Side-chain replacements in a minibinder against the DsbD N-terminal domain

The target is the thiol:disulfide interchange protein DsbD N-terminal domain-containing protein from Muribaculaceae.

Target sequence: MIMRKYLYALVMCVCGILPCLGQDDAPIRWQVSVKMTSATQGVAVFKARIAPGWHLYGFNLPAGGPKSTEIDMSQSIGIRFTATLKPDRTPVKVHDSMFDLDLSWWDSDIAFRRPFVVTDAAKAVLKGKISYMGCNDETCSPPKTQSFDKKIGK

Starting binder sequence: DEELLARMKKYFPAQKNAYDYFKSKGKSPESFANVFNAMSLALGFTEEEAEEFYEWFLKELAKQ

The complexes described here are computed models, and every binding outcome is a prediction drawn from them, not a measurement.

1. The first candidate is A42Y. Ala42, in the binder's second helix, rests against the target's Pro66 and Met133. With this replacement, the binder is predicted to hold the target far less firmly. The tyrosine variant has no reliable modeled placement, so its contacts can't be read, but the ring is plausibly too large for a space that suits a methyl group. The starting design remains the incumbent, meaning the best so far.

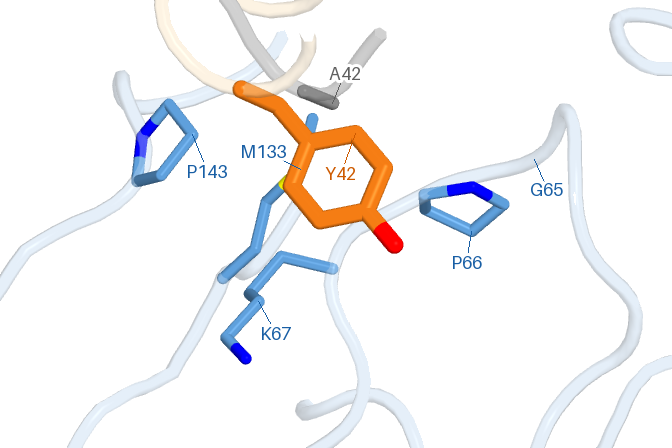
A42Y near target Pro66, Lys67 and Met133, with the old side chain in gray, the new one in orange and target residues in blue. Dashes in these pictures mark polar contacts in a single prediction; the text follows the consensus of the predictions, so the two can differ.

2. Next is F22W in the first helix, where Phe22 lies against the target's Met98 and Glu138. The modeled complex binds about as tightly as the incumbent. Tryptophan keeps the same partners, while binder Ala18 settles onto Met98 and binder Lys27 hydrogen-bonds to the backbone of target Asp137. There seems to be room for a larger ring but no benefit from it, so Phe22 stays.

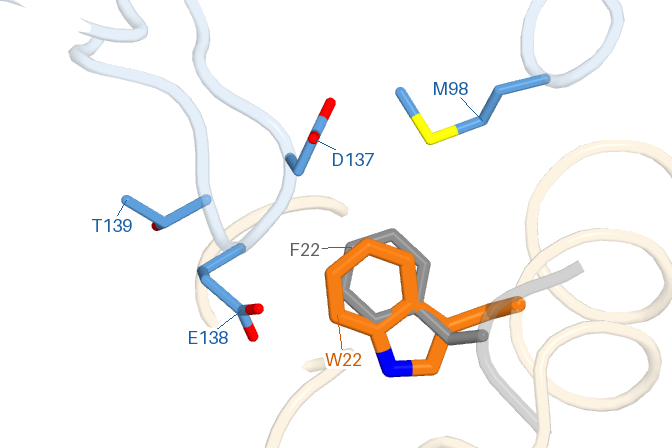
F22W beside target Met98, Asp137, Glu138 and Thr139.

3. K27R changes the loop between the first two helices, where Lys27 leans on the target's Glu138 and forms a salt bridge with it. Set against the incumbent, this variant is predicted to be a roughly equivalent binder. Arg27 gives up Glu138 and hydrogen-bonds to the backbone of target Asp137. That looks like an even trade of polar interactions, and the replacement is not kept.

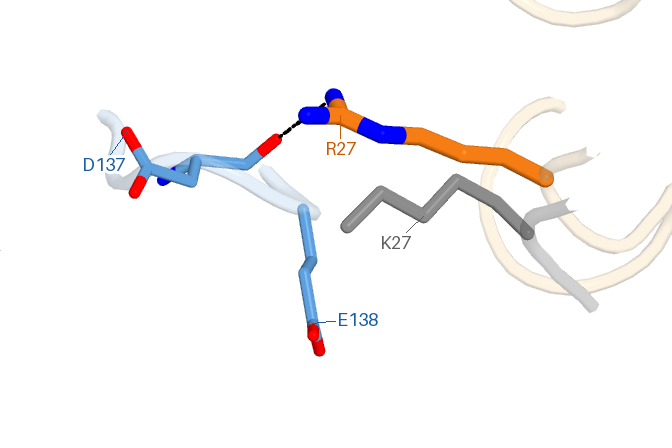
K27R with target Asp137 and Glu138.

4. This candidate combines F22V and L41R. Binder Phe22 touches the target's Met98 and Glu138, and Leu41, in the second helix, sits on target Pro143. The variant's predicted affinity sinks below the incumbent's. Val22 only grazes Met98, while Arg41 lies along target Pro142 and Pro143. Valine may be too short, or a charge may suit the proline rings poorly, but the two effects can't be separated. Both replacements are dropped.

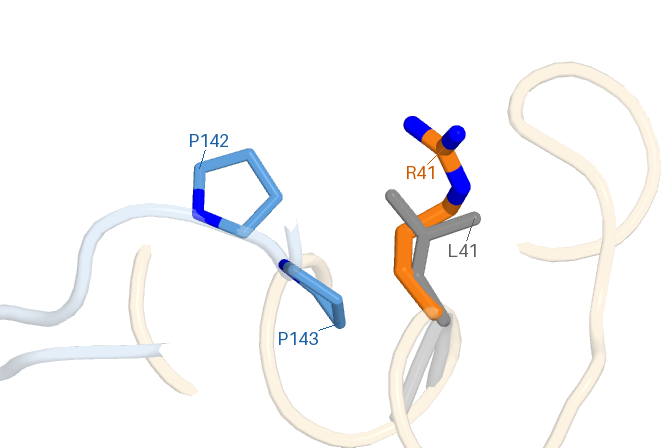
L41R next to target Pro142 and Pro143.

5. A18V alters a first-helix alanine that only brushes the target's Met98. With valine there, the binder is expected to hold the target more firmly. Val18 reaches target Phe99. Elsewhere, binder Val35 picks up target Cys140 and binder Met39 picks up target Gly65, although binder Asn17 loses its hydrogen bond to the backbone of target Ser97. The added methyl groups probably fill a hydrophobic gap beside the phenyl ring. This candidate becomes the incumbent.

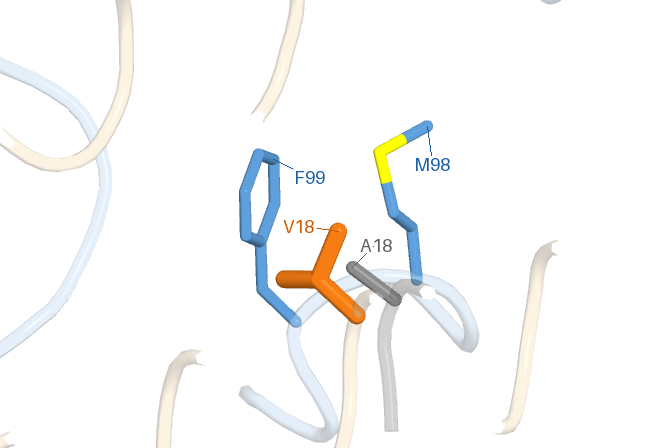
A18V alongside target Met98 and Phe99.

6. M39L is in the second helix, where Met39 contacts the target's Gly65 and Phe99. The resulting complex is computed to bind more tightly than the incumbent. Leu39 has the same partners, and binder Val35 now meets Phe99 as well. Leucine is branched and less flexible than methionine, so it may fit this nonpolar patch more snugly and lose less freedom on binding. M39L is carried forward with A18V.

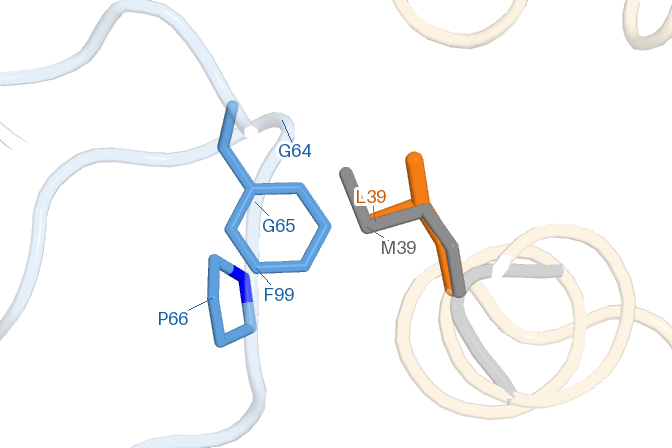
M39L with target Gly64, Gly65, Pro66 and Phe99, the old binder superimposed on the new pose.

7. L39N puts an amide in place of the leucine lying against target Gly65 and Phe99. Compared with the incumbent, the variant is a much weaker binder in the prediction. Asn39 retains only Phe99, and binder Val35 loses that ring. Binder Lys27 also stops packing against target Glu138 and bonds to the backbone of target Asp137. Asparagine is close to leucine in shape, which points to polarity as the likely problem. Leu39 stays.

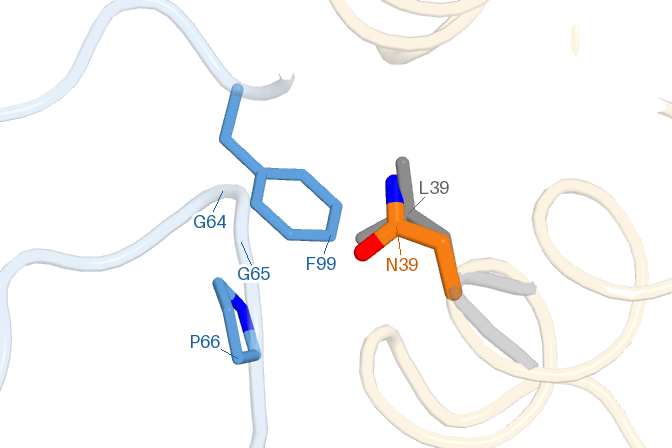
L39N among target Gly64, Gly65, Pro66 and Phe99.

8. A42R replaces an alanine that, in the incumbent, sits against the target's Pro66 and Lys67. Predicted affinity falls far below the incumbent's. Arg42 keeps both partners, reaches target Pro143 and hydrogen-bonds to the backbone of target Gly65. Binder Ser31 and Asn34 also gain hydrogen bonds, to target Glu138 and Thr139 respectively. These added contacts don't explain the loss, though crowding or a positive charge beside Lys67 might. The incumbent stands.

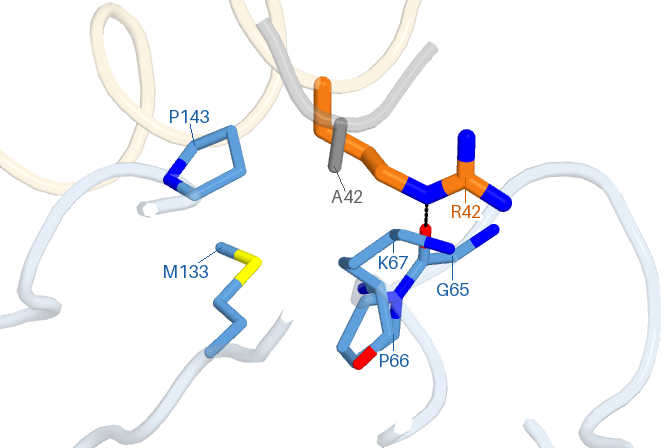
A42R with target Gly65, Pro66, Lys67 and Pro143.

9. A42G removes the methyl group with which Ala42 meets target Pro66 and Lys67. With glycine, the binder's predicted hold on the target is much looser. Gly42 makes only glancing contact with target Lys67 and Pro143. The methyl probably supplies useful packing, and glycine also tends to destabilize helices. Taken with tyrosine and arginine, this suggests a narrow size preference, and Ala42 is retained.

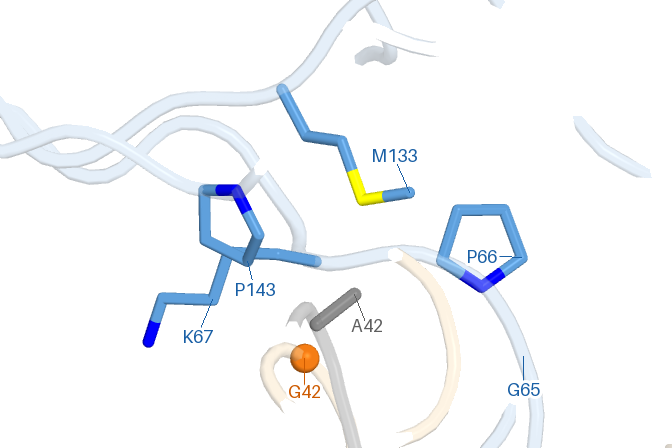
A42G near target Pro66, Lys67, Met133 and Pro143.

10. L43Y changes the next residue of the second helix, which covers the target's Gly64. The modeled complex binds far less tightly than the incumbent. Tyr43 spans target Gly64 and Gly65 and hydrogen-bonds to the Gly64 backbone. Among other shifts, binder Val18 gains target Met98, but binder Val35 loses both Met98 and target Phe99. Accommodating the ring may disturb hydrophobic packing that is worth more than the new bond. Leu43 stays.

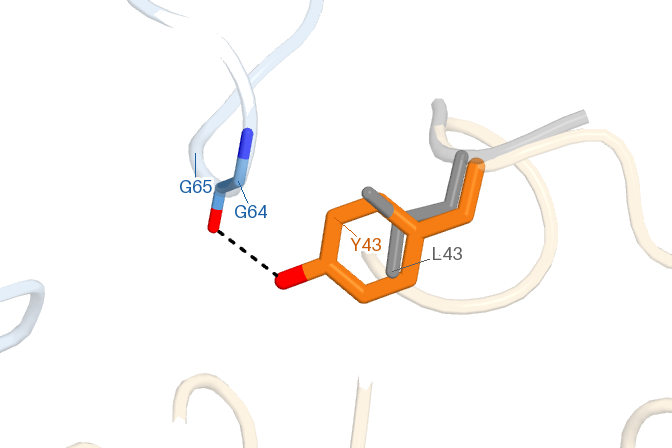
L43Y beside target Gly64 and Gly65.

11. L39Y places an aromatic ring where Leu39 meets target Gly65 and Phe99. Set against the incumbent, the variant is predicted to be a weaker binder. Tyr39 preserves both contacts and adds a hydrogen bond to the backbone of target Gly64, so the contacts alone don't account for the result. A compact aliphatic side chain may simply fit better than a long ring with a polar tip. The replacement is discarded.

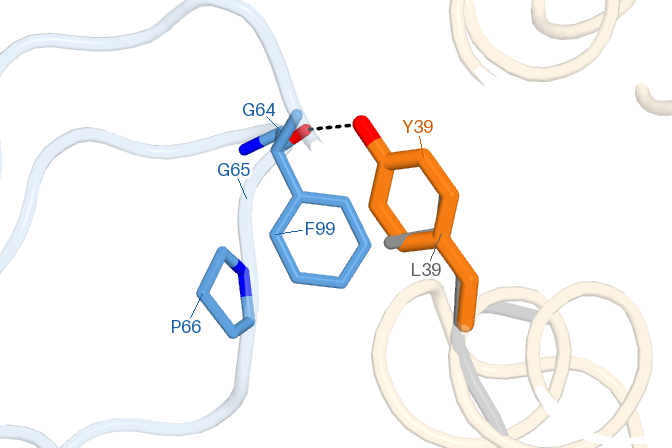
L39Y with target Gly64, Gly65, Pro66 and Phe99.

12. L43E swaps the leucine over target Gly64 for an acidic residue. The variant's computed affinity drops far below the incumbent's. Glu43 still touches Gly64, and binder Val18 gains target Met98, so no lost contact explains the drop. A likely cost is stripping water from a carboxylate that finds no compensating charge at glycine. The incumbent is unchanged.

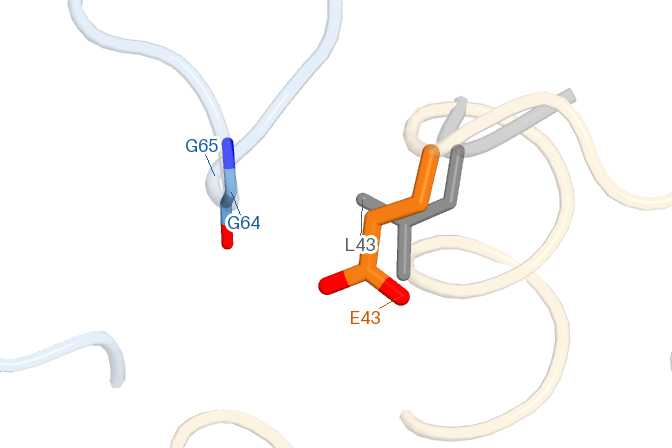
L43E next to target Gly64 and Gly65.

13. This candidate pairs L41Y with E51W. Binder Leu41 rests on target Pro143, while Glu51, in the third helix, has no persistent contact with the target. With both replacements, the binder is expected to hold the target far less firmly. Tyr41 covers target Pro142 and Pro143, and Trp51 finds no lasting partner. Among other changes, binder Phe22 and Lys27 stop packing against target Glu138, and binder Val35 leaves target Phe99. Either new ring could be shifting the binder's seating, and neither is kept.

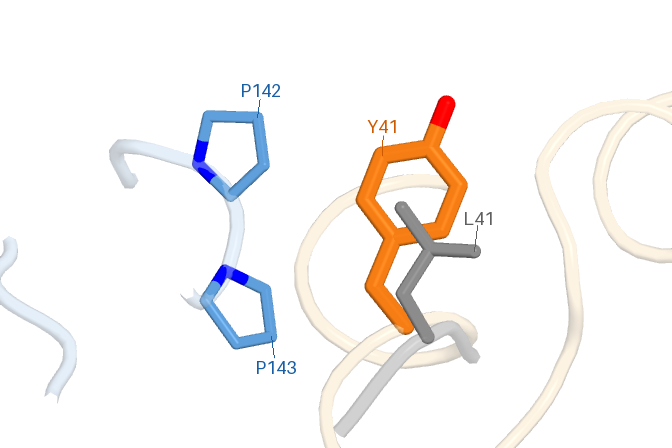
L41Y alongside target Pro142 and Pro143.

14. Y21H and A42V come together. Tyr21, in the first helix, lies on target Ser97 and Met98, and Ala42 on target Pro66 and Lys67. The complex is predicted to bind much less tightly than the incumbent. His21 keeps tyrosine's partners, whereas Val42 trades Pro66 for target Met133 and Pro143. Binder Val35 again loses target Phe99, and binder Phe22 and Lys27 lose their packing with target Glu138. Extra bulk at position 42 would fit the earlier results, but histidine may contribute too. Both are dropped.

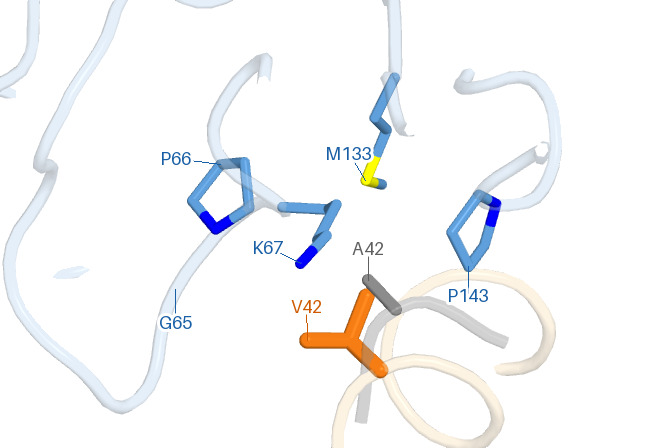
A42V among target Pro66, Lys67, Met133 and Pro143.

15. F12Y and F22L both fall in the first helix. Phe12 has no stable contact with the target, and Phe22 touches target Met98 and Glu138. Against the incumbent, this variant is a stronger binder in the prediction. Tyr12 likewise has no regular partner, and Leu22 keeps only Met98. Meanwhile binder Val18 gains Met98, binder Ala38 gains target Cys140, and binder Ser31 hydrogen-bonds to the Glu138 backbone. Leucine may let its neighbors settle closer, though an indirect effect of Tyr12 can't be excluded. The pair is carried forward.

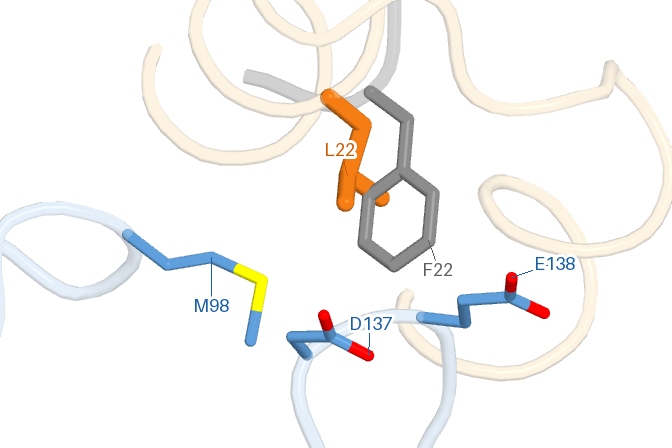
F22L beside target Met98, Asp137 and Glu138.

16. Y11Q replaces a first-helix tyrosine that just skims the target's Gly64. The variant's predicted affinity stays about level with the incumbent's. Gln11 makes no sustained contact with the target, which suggests that the ring's light touch contributes little. Tyr11 stays.

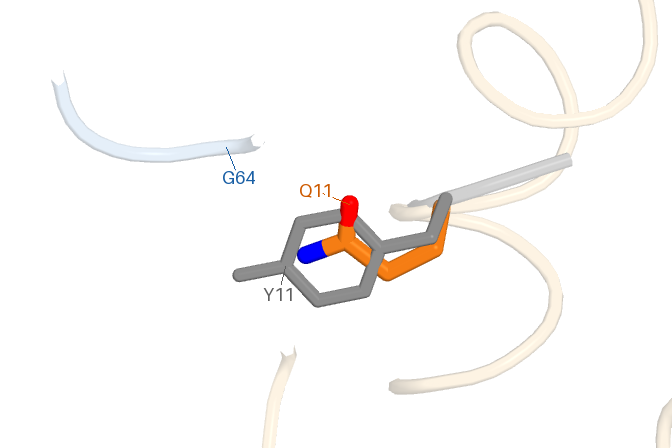
Y11Q near target Gly64.

The best design overall is candidate 15, which carries F12Y, A18V, F22L and M39L. It is predicted to bind far better than the starting design, and its interface is modeled with confidence.

Final binder sequence: DEELLARMKKYYPAQKNVYDYLKSKGKSPESFANVFNALSLALGFTEEEAEEFYEWFLKELAKQ

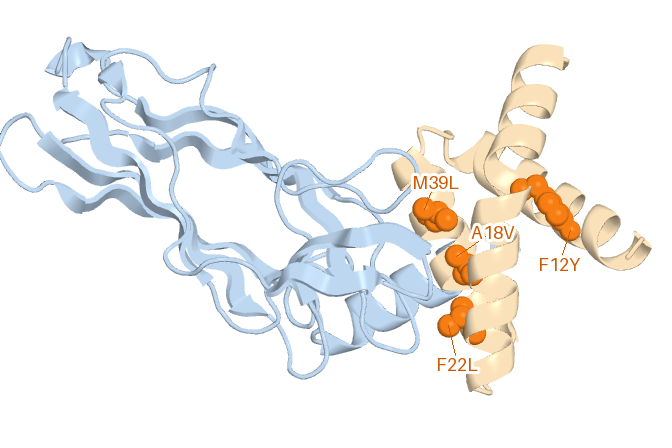
The whole final complex, with the target in pale blue, the binder in pale orange and the side chains that differ from the start as orange spheres.

What the predictions favor against this target is close hydrophobic packing around its Met98 and Phe99, supplied by binder Val18, Tyr21, Leu22, Val35 and Leu39. Valine does better than alanine at position 18, and leucine does better than methionine, tyrosine or asparagine at 39. Position 22 need not be aromatic, although leucine's advantage there is seen only together with Tyr12.

Along the target's Gly64 to Lys67 loop, the predictions favor alanine at binder position 42 and leucine at 43. Leucine also remains the choice at binder position 41, against target Pro143, though its alternatives appear only in paired replacements. Polar contacts complete the final model: binder Asn17 bonds to the backbone of target Ser97 and Met98, binder Ser31 bonds to that of target Glu138, and binder Glu51 forms a salt bridge with target Lys5.

On the binder, the predictions argue against enlarging or removing the methyl at 42, and against polar, charged or bulky aromatic side chains like those tried at 39 and 43. Several such replacements add a hydrogen bond and still lower predicted affinity, so at these positions a nonpolar side chain of matching size appears to matter more than extra contacts.